The binder covered a mostly helical surface of the recombination protein RecR from an unclassified Spiroplasma, where exposed leucine, isoleucine and valine side chains lay beside positively charged arginine and lysine.

Target sequence: MIEDIILKLKGINGISTKTAEKILFDLISNDKLDDLTEVIAMINSDLSLCDKCFFVRENKKCIFCDANDRNNSKLCVVATIADGFRISKSKYDGLIHVLGGEIDLRKNILPDSLDFNSLISRVNNFKEVILAFNYTIEGEVTSNYIIKRLSTKKIKVTKLAKGMPVGNVLDYVDETTLNDAFKNRK

Starting binder: SSLEELAEILERAVERVEKKGSSKDFYKVFFVADLLGIDYEEVRDFLGSLDENLEEIAEEVLEELEQ

The predicted pose of the binder on its target:
Amino acid sequence: MIEDIILKLKGINGISTKTAEKILFDLISNDKLDDLTEVIAMINSDLSLCDKCFFVRENKKCIFCDANDRNNSKLCVVATIADGFRISKSKYDGLIHVLGGEIDLRKNILPDSLDFNSLISRVNNFKEVILAFNYTIEGEVTSNYIIKRLSTKKIKVTKLAKGMPVGNVLDYVDETTLNDAFKNRK
Amino acid sequence: SSLEELAEILERAVERVEKKGSSKDFYKVFFVADLLGIDYEEVRDFLGSLDENLEEIAEEVLEELEQ
């Protein structure tokens, strides 16, 4: 019984056996099950994925795709919702596309494991595509693949500026650094 | 370097193809080789030099990639 619950908790990415045990026993010992139940209910009722950009909708409204005051000519492509969330806090005024991951040759995550087709079909509506992947081999491979897939289209493709630290994850970069990366994009 | 990492990944992918390659394993060889600037004919010929059966399977995968 307890072991089965721990195994199910470990099914959530980023949760170790040790962390799963702490969560389970804290929920019981400190009477926090109702708090967790409320969180789950809020996620189920209030959050969903946008079917256009795959960012998170709040009460069925995407702050990018359903916005009236954003620049429809620019599309920023990111790996994760967390990256998109960081960009939503910046001065960037265009739309985004959440790919859902990066090509990772060591983990055998190849182009067919990611939904590039939704991205490629969408880019015709934009004048510029801005690639905002991690400064890692995975991000480089993913960026180069997209550039190649877009090479026959008349669309400007840029990457965020190199001033960001190597190996940095976008969701940890402060707002000023992110704004400068957009300003100096090539 | 990124080139050294890609070369290592390519070598391992070729080893998988030699043992018991699936079509996904062949696709990975072609994908990584392209990142290294090795054209598809060079890849096919190299696989054929290892095993004539591998060249035949590589041709089938190439036809699917080119549509």

The binder was a 67-residue miniprotein, so every residue numbered above 100 here belongs to the target. Its first helix lay against L105, R106 and I137, while its second reached from L110 across V141 to K148. Each round mutated the baseline, the best design so far. All structures and changes in binding came from computation, not experiment.

## Round 1: E5→A

In helix 1, E5→A removed a glutamate that formed a salt bridge with R106 and rested against I137. Predicted affinity decreased, and the variant could not be placed reliably on the target. Alanine probably offered neither the charge nor the reach for these contacts.

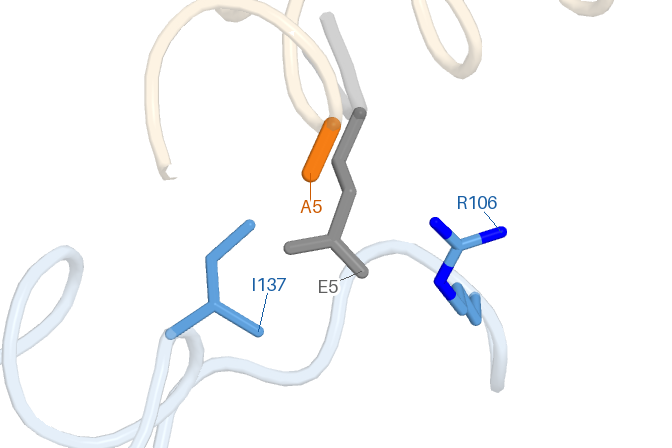
E5→A near R106 and I137, with the old side chain gray, the new one orange and target residues blue. These views use one predicted model apiece and draw its polar contacts as dashes; only those that persist from model to model count as bonds in the text.

## Round 2: V32→W

V32→W enlarged a helix 2 residue that touched L105. The calculation disfavored it. No dependable binding arrangement emerged, perhaps because the indole ring was too large for the space.

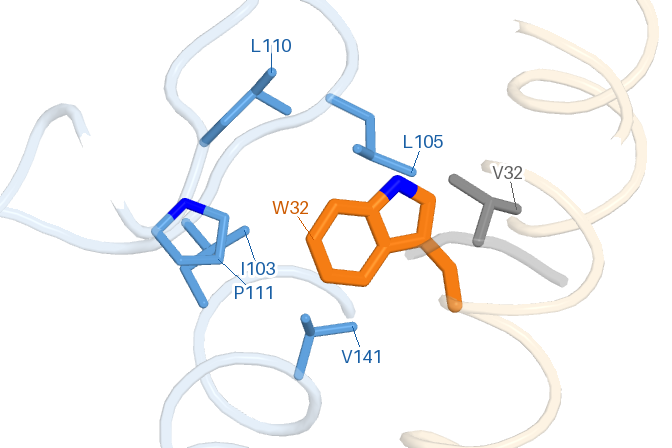
V32→W with target I103, L105, L110, P111 and V141.

## Round 3: L6→H

L6→H replaced a helix 1 leucine lying against I137. The variant ranked lower, and its position on the target was uncertain. Polar histidine was presumably a poorer partner for isoleucine.

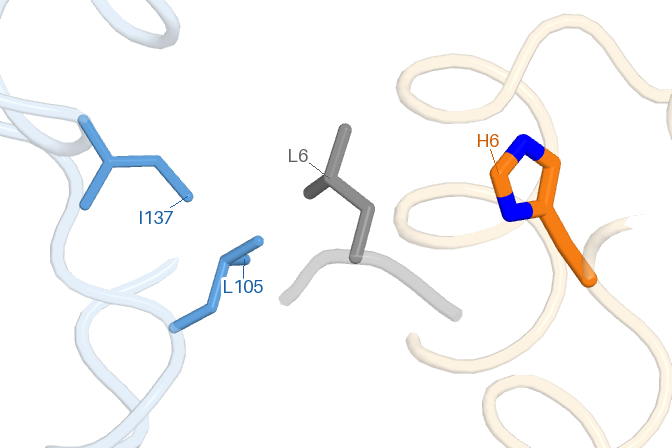
L6→H overlaid on the earlier pose, near target L105 and I137.

## Round 4: S2→E, L6→Y, E8→L, L35→M

In helix 1, S2 had grazed I137 and E140, L6 had touched I137, and E8 had paired with R106; in helix 2, L35 had contacted V141. Mutating all four lowered predicted affinity and left no convincing complex. Losing the acid at position 8 may have contributed, though no mutation was isolated.

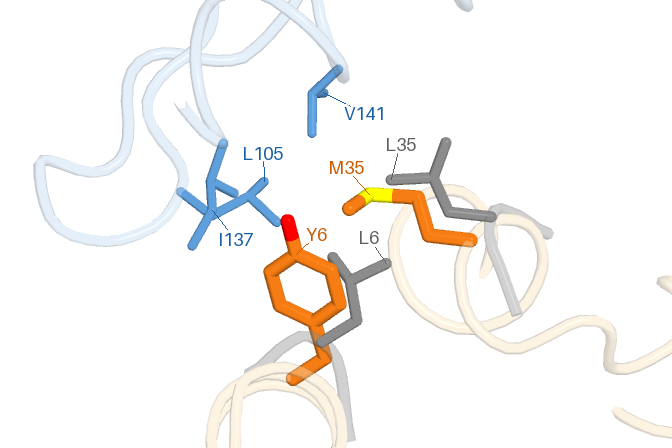
L6→Y and L35→M with target L105, I137 and V141.

## Round 5: Y27→R

Y27→R exchanged a helix 2 ring lying over L110 and P111 for a flexible, charged chain. The ranking was essentially unchanged, and tyrosine stayed. Arginine made no lasting target contact, suggesting that the ring's packing contributed little.

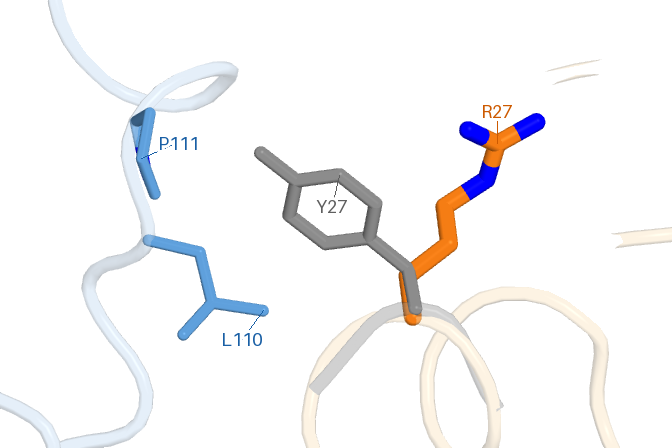
Y27→R beside target L110 and P111.

## Round 6: F31→M

F31→M altered the helix 2 residue nestled among I103, L105, P111, V141 and Y145. It was disfavored, with no reliable bound structure. Methionine is also hydrophobic, but likely could not fill this site as a broad, rigid ring did.

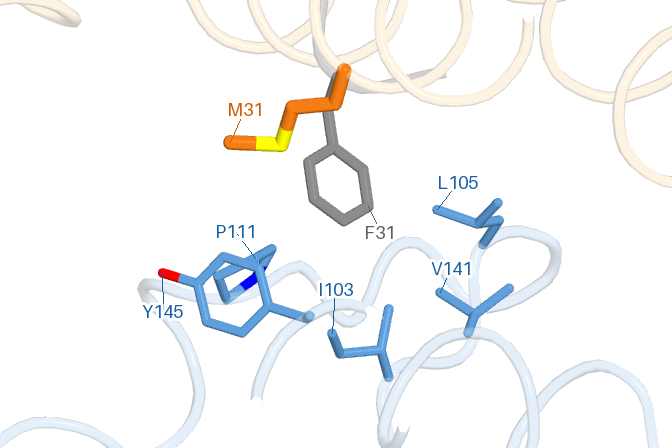
F31→M overlaid on the earlier pose, among target I103, L105, P111, V141 and Y145.

## Round 7: R12→E

R12→E reversed the charge of a helix 1 residue with no persistent target contact. Predicted affinity increased, and the variant became the baseline. E12 joined E5 and E8 in forming salt bridges with R106, plausibly turning a nearby repulsion into an attraction.

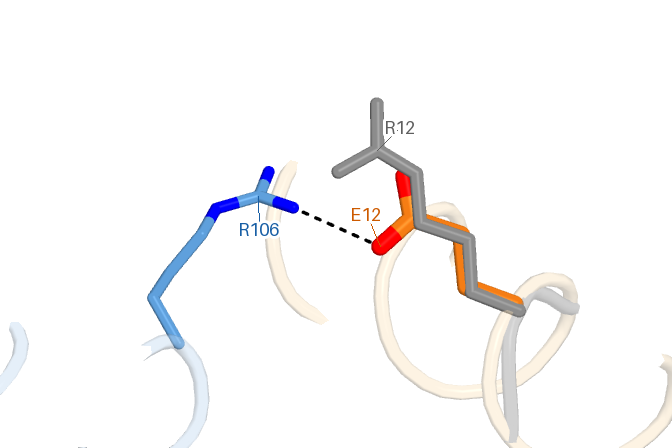
R12→E beside target R106.

## Round 8: E66→L

E66→L made a helix 4 position hydrophobic, where glutamate had not steadily engaged the target. The design ranked higher and was carried forward. L66 only brushed Y145, K148 and R149, but elsewhere D34 gained a hydrogen bond to N144, L35 met E140 and Y40 met K148, while V32 eased away from L105. The benefit may therefore have come from a resettling of the interface.

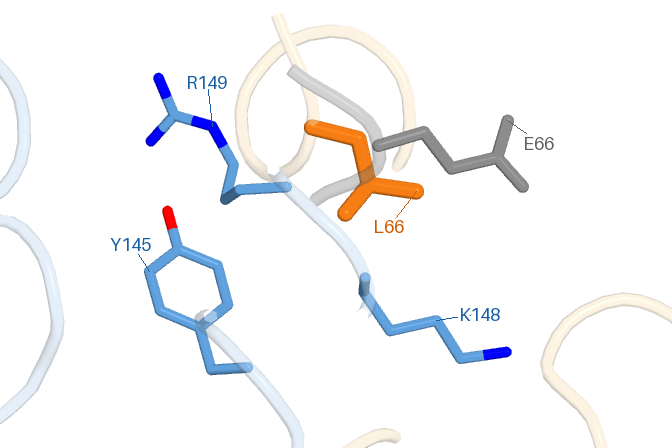
E66→L near target Y145, K148 and R149, with the old binder overlaid on the new pose.

## Round 9: E4→P

E4→P put proline early in helix 1, at a position without a regular target partner. The variant ranked below the baseline. Proline found no partner either, and the contacts just gained by D34, L35 and Y40 disappeared as V32 returned to L105. The effect was presumably indirect, through the backbone.

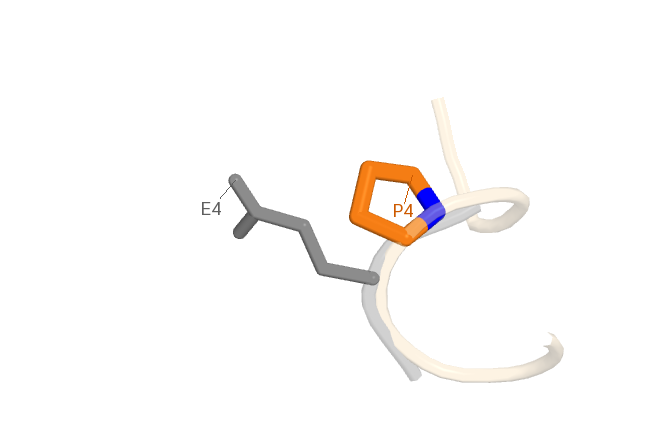
E4→P, with the old binder overlaid on the new pose.

## Round 10: Y27→R, V32→A, E52→Q, L62→A

Y27 had covered L110 and P111, V32 had skimmed L105, and E52 and L62 in helix 4 had no stable target contacts. Predicted affinity fell sharply, and the binder had no trustworthy placement. Y27→R alone had been neutral on an earlier baseline, so suspicion fell on the other mutations or the combination. Shortening L62 might have loosened the binder's own fold.

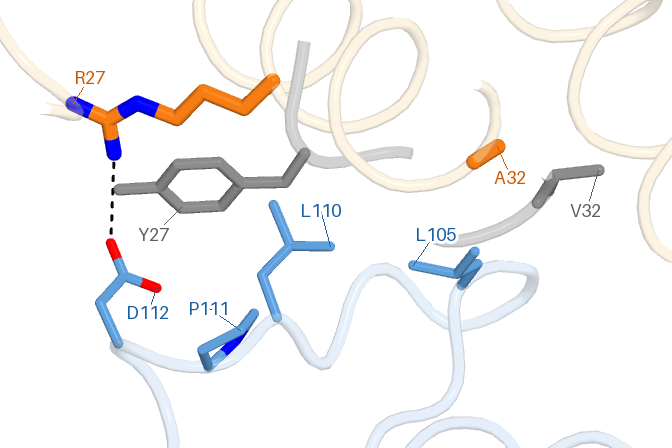
Y27→R and V32→A with target L105, L110, P111 and D112.

## Round 11: F31→W, R44→L, F46→E, E55→R

Of these positions, only F31 had consistently touched the target, in the hydrophobic site around V141; R44 and F46 lay in helix 3, and E55 in helix 4. The calculation strongly disfavored the set and gave no credible complex. Tryptophan may have crowded the site, or a charge replacing F46 may have destabilized the binder.

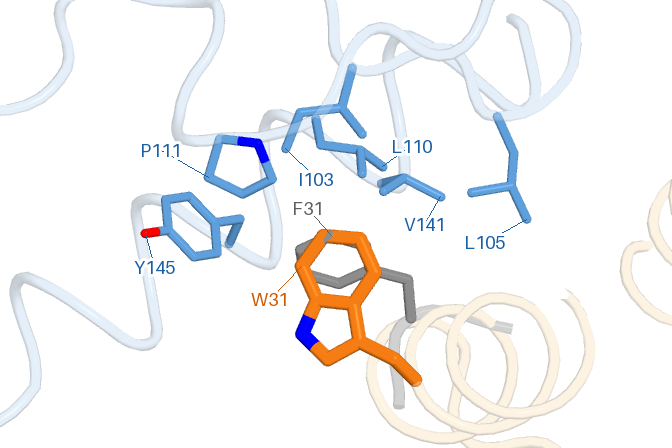
F31→W among target I103, L105, L110, P111, V141 and Y145.

## Round 12: I9→D, K24→R, L35→W, L66→A

I9 had rested on L105 and R106, K24 on L110, and L35 on E140 and V141, while L66 had lightly touched Y145, K148 and R149. This variant ranked far lower, with its binding mode unresolved. Three aliphatic residues had been charged, enlarged or shortened at once, and any could have been responsible.

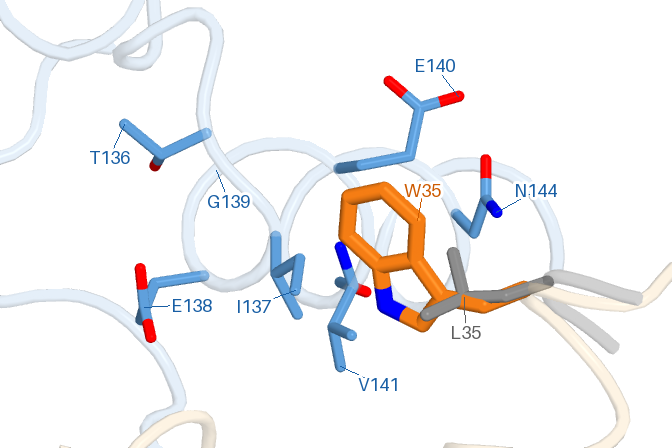
L35→W overlaid on the earlier pose, near target I137, E140, V141 and N144.

## Round 13: S2→F, E4→P, V32→A, S49→R

In the baseline, S2, E4 and the helix 3 residue S49 had no sustained target contacts, and V32 only just reached L105. The calculation favored the combination, and all four mutations entered the baseline. F2 now lay against Y135, T136, I137 and V166, whereas P4 and R49 engaged nothing steadily and A32 remained marginal. The new aromatic packing was a plausible explanation, although it was never tested alone. Notably, E4→P had been disfavored by itself, yet was carried along here.

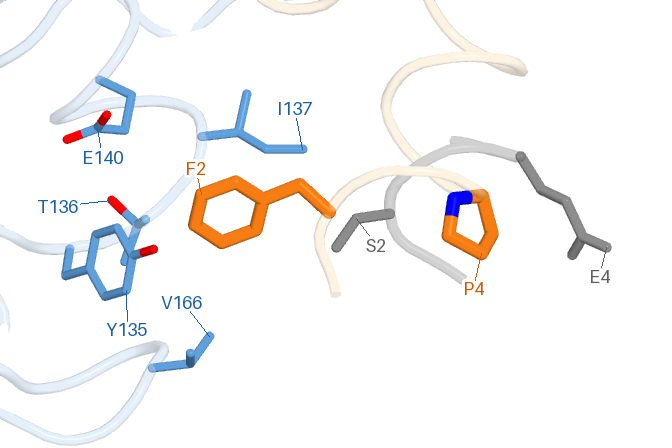
S2→F and E4→P with target Y135, T136, I137, E140 and V166.

## Round 14: D25→V

D25→V replaced a helix 2 aspartate that had no lasting contact with RecR. Predicted affinity decreased greatly. Valine made no steady contact either, but the binder shifted: F2 left V166, K28 replaced K24 and Y27 on L110, and L35 met N144. Direct contacts did not explain this; β-branched valine may have disturbed the helix.

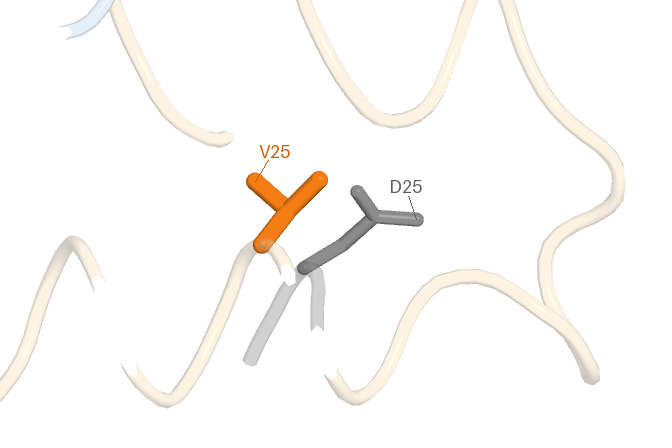
D25→V, with the old binder overlaid on the new pose.

## Round 15: K24→D

K24→D substituted a short acid for the helix 2 lysine leaning on L110. The design ranked much lower. D24 lost that contact, the binder moved with much the same exchanges as in round 14, and the E5 salt bridge to R106 broke. Lysine's long hydrocarbon stem probably suited L110, though the charge reversal may also have mattered.

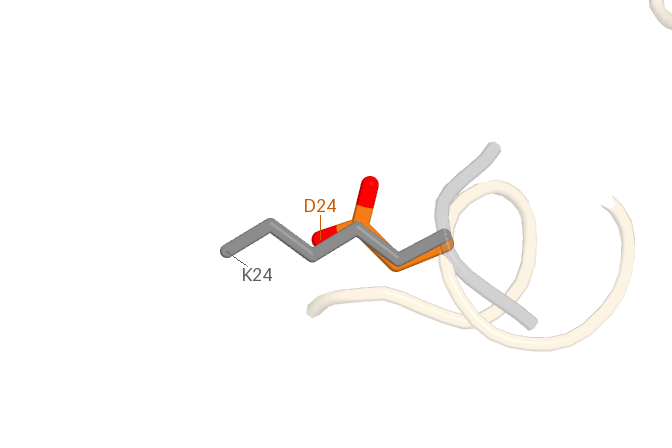
K24→D, with the old binder overlaid on the new pose.

## Round 16: K28→E, L35→Q, Y40→W, L65→F

K28 had touched L105 and hydrogen-bonded to its backbone and to N108. L35 had contacted E140 and V141, Y40 had met K148, and L65 had held Y145 through packing and a backbone hydrogen bond. Together the mutations were disfavored.

E28 lay against L105 and L110 without those hydrogen bonds, and W40 and F65 disengaged. Q35 touched V141, Y145 and K148 and formed backbone-mediated hydrogen bonds with N144 and Y145. D34 and L36 also gained contacts, but E5 lost R106, and K24 and Y27 lost L110. Apparently the new interactions did not repay the losses.

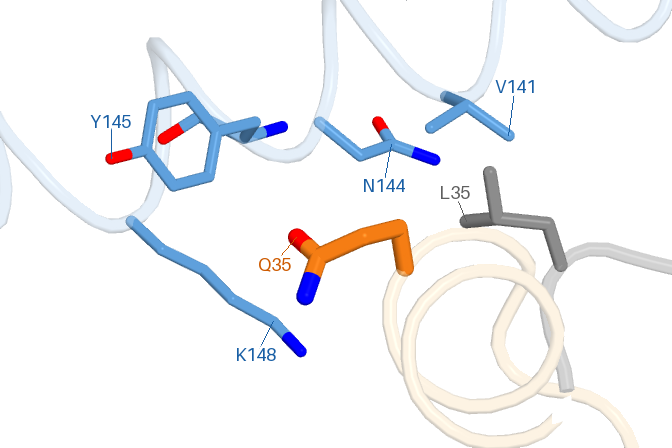
L35→Q near target V141, N144, Y145 and K148, with the old binder overlaid on the new pose.

## Round 17: L10→G

L10→G removed a helix 1 side chain with no regular target contact. A large drop in predicted affinity followed. Glycine also lacked a partner, and the binder slid, bringing A32 onto L105 and L35 onto N144 while separating F31 from I103, and K24 and Y27 from L110. Glycine likely weakened the helix or its packing within the binder.

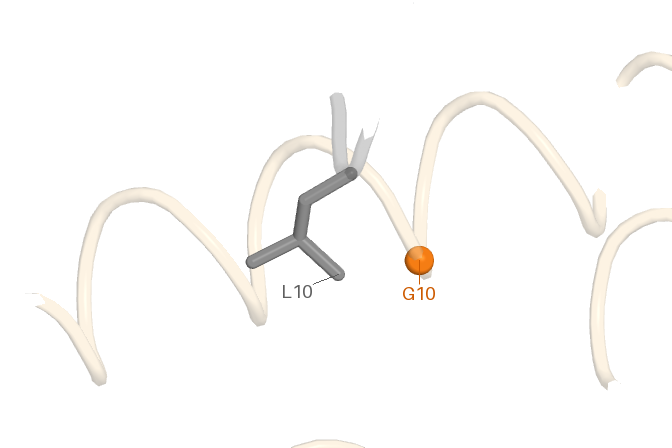
L10→G, with the old binder overlaid on the new pose.

## What the predictions favored

The best design came from round 13 and ranked far above the start, with a confidently modelled interface. It carried S2→F, E4→P, R12→E, V32→A, S49→R and E66→L.

Final binder: SFLPELAEILEEAVERVEKKGSSKDFYKVFFAADLLGIDYEEVRDFLGRLDENLEEIAEEVLEELLQ

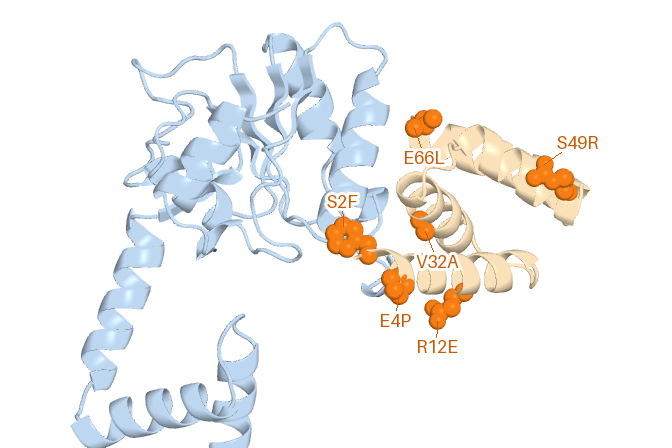
The final complex, with the target pale blue, the binder pale orange and mutated side chains as orange spheres.

The predictions favored a hydrophobic center: phenylalanine at 31 in the site around V141, leucine at 6 against I137, and, on evidence from combined mutations only, aliphatic residues at 9 and 35 and phenylalanine at 2. Around it, they favored glutamates at 5, 8 and 12 facing R106, lysine at 24 against L110, and leucine over glutamate at 66. K28, D34, Y40 and L65 supplied further contacts that were not tested individually, while position 27 tolerated arginine in the starting design.

The changes to avoid, by these predictions, were removing acids near R106, putting polar residues against I137, adding bulk at 32, and replacing F31 or shortening K24 to an acid. Glycine at 10 and valine at 25 were also strongly disfavored, suggesting that this surface needed the binder's first two helices held firmly in shape.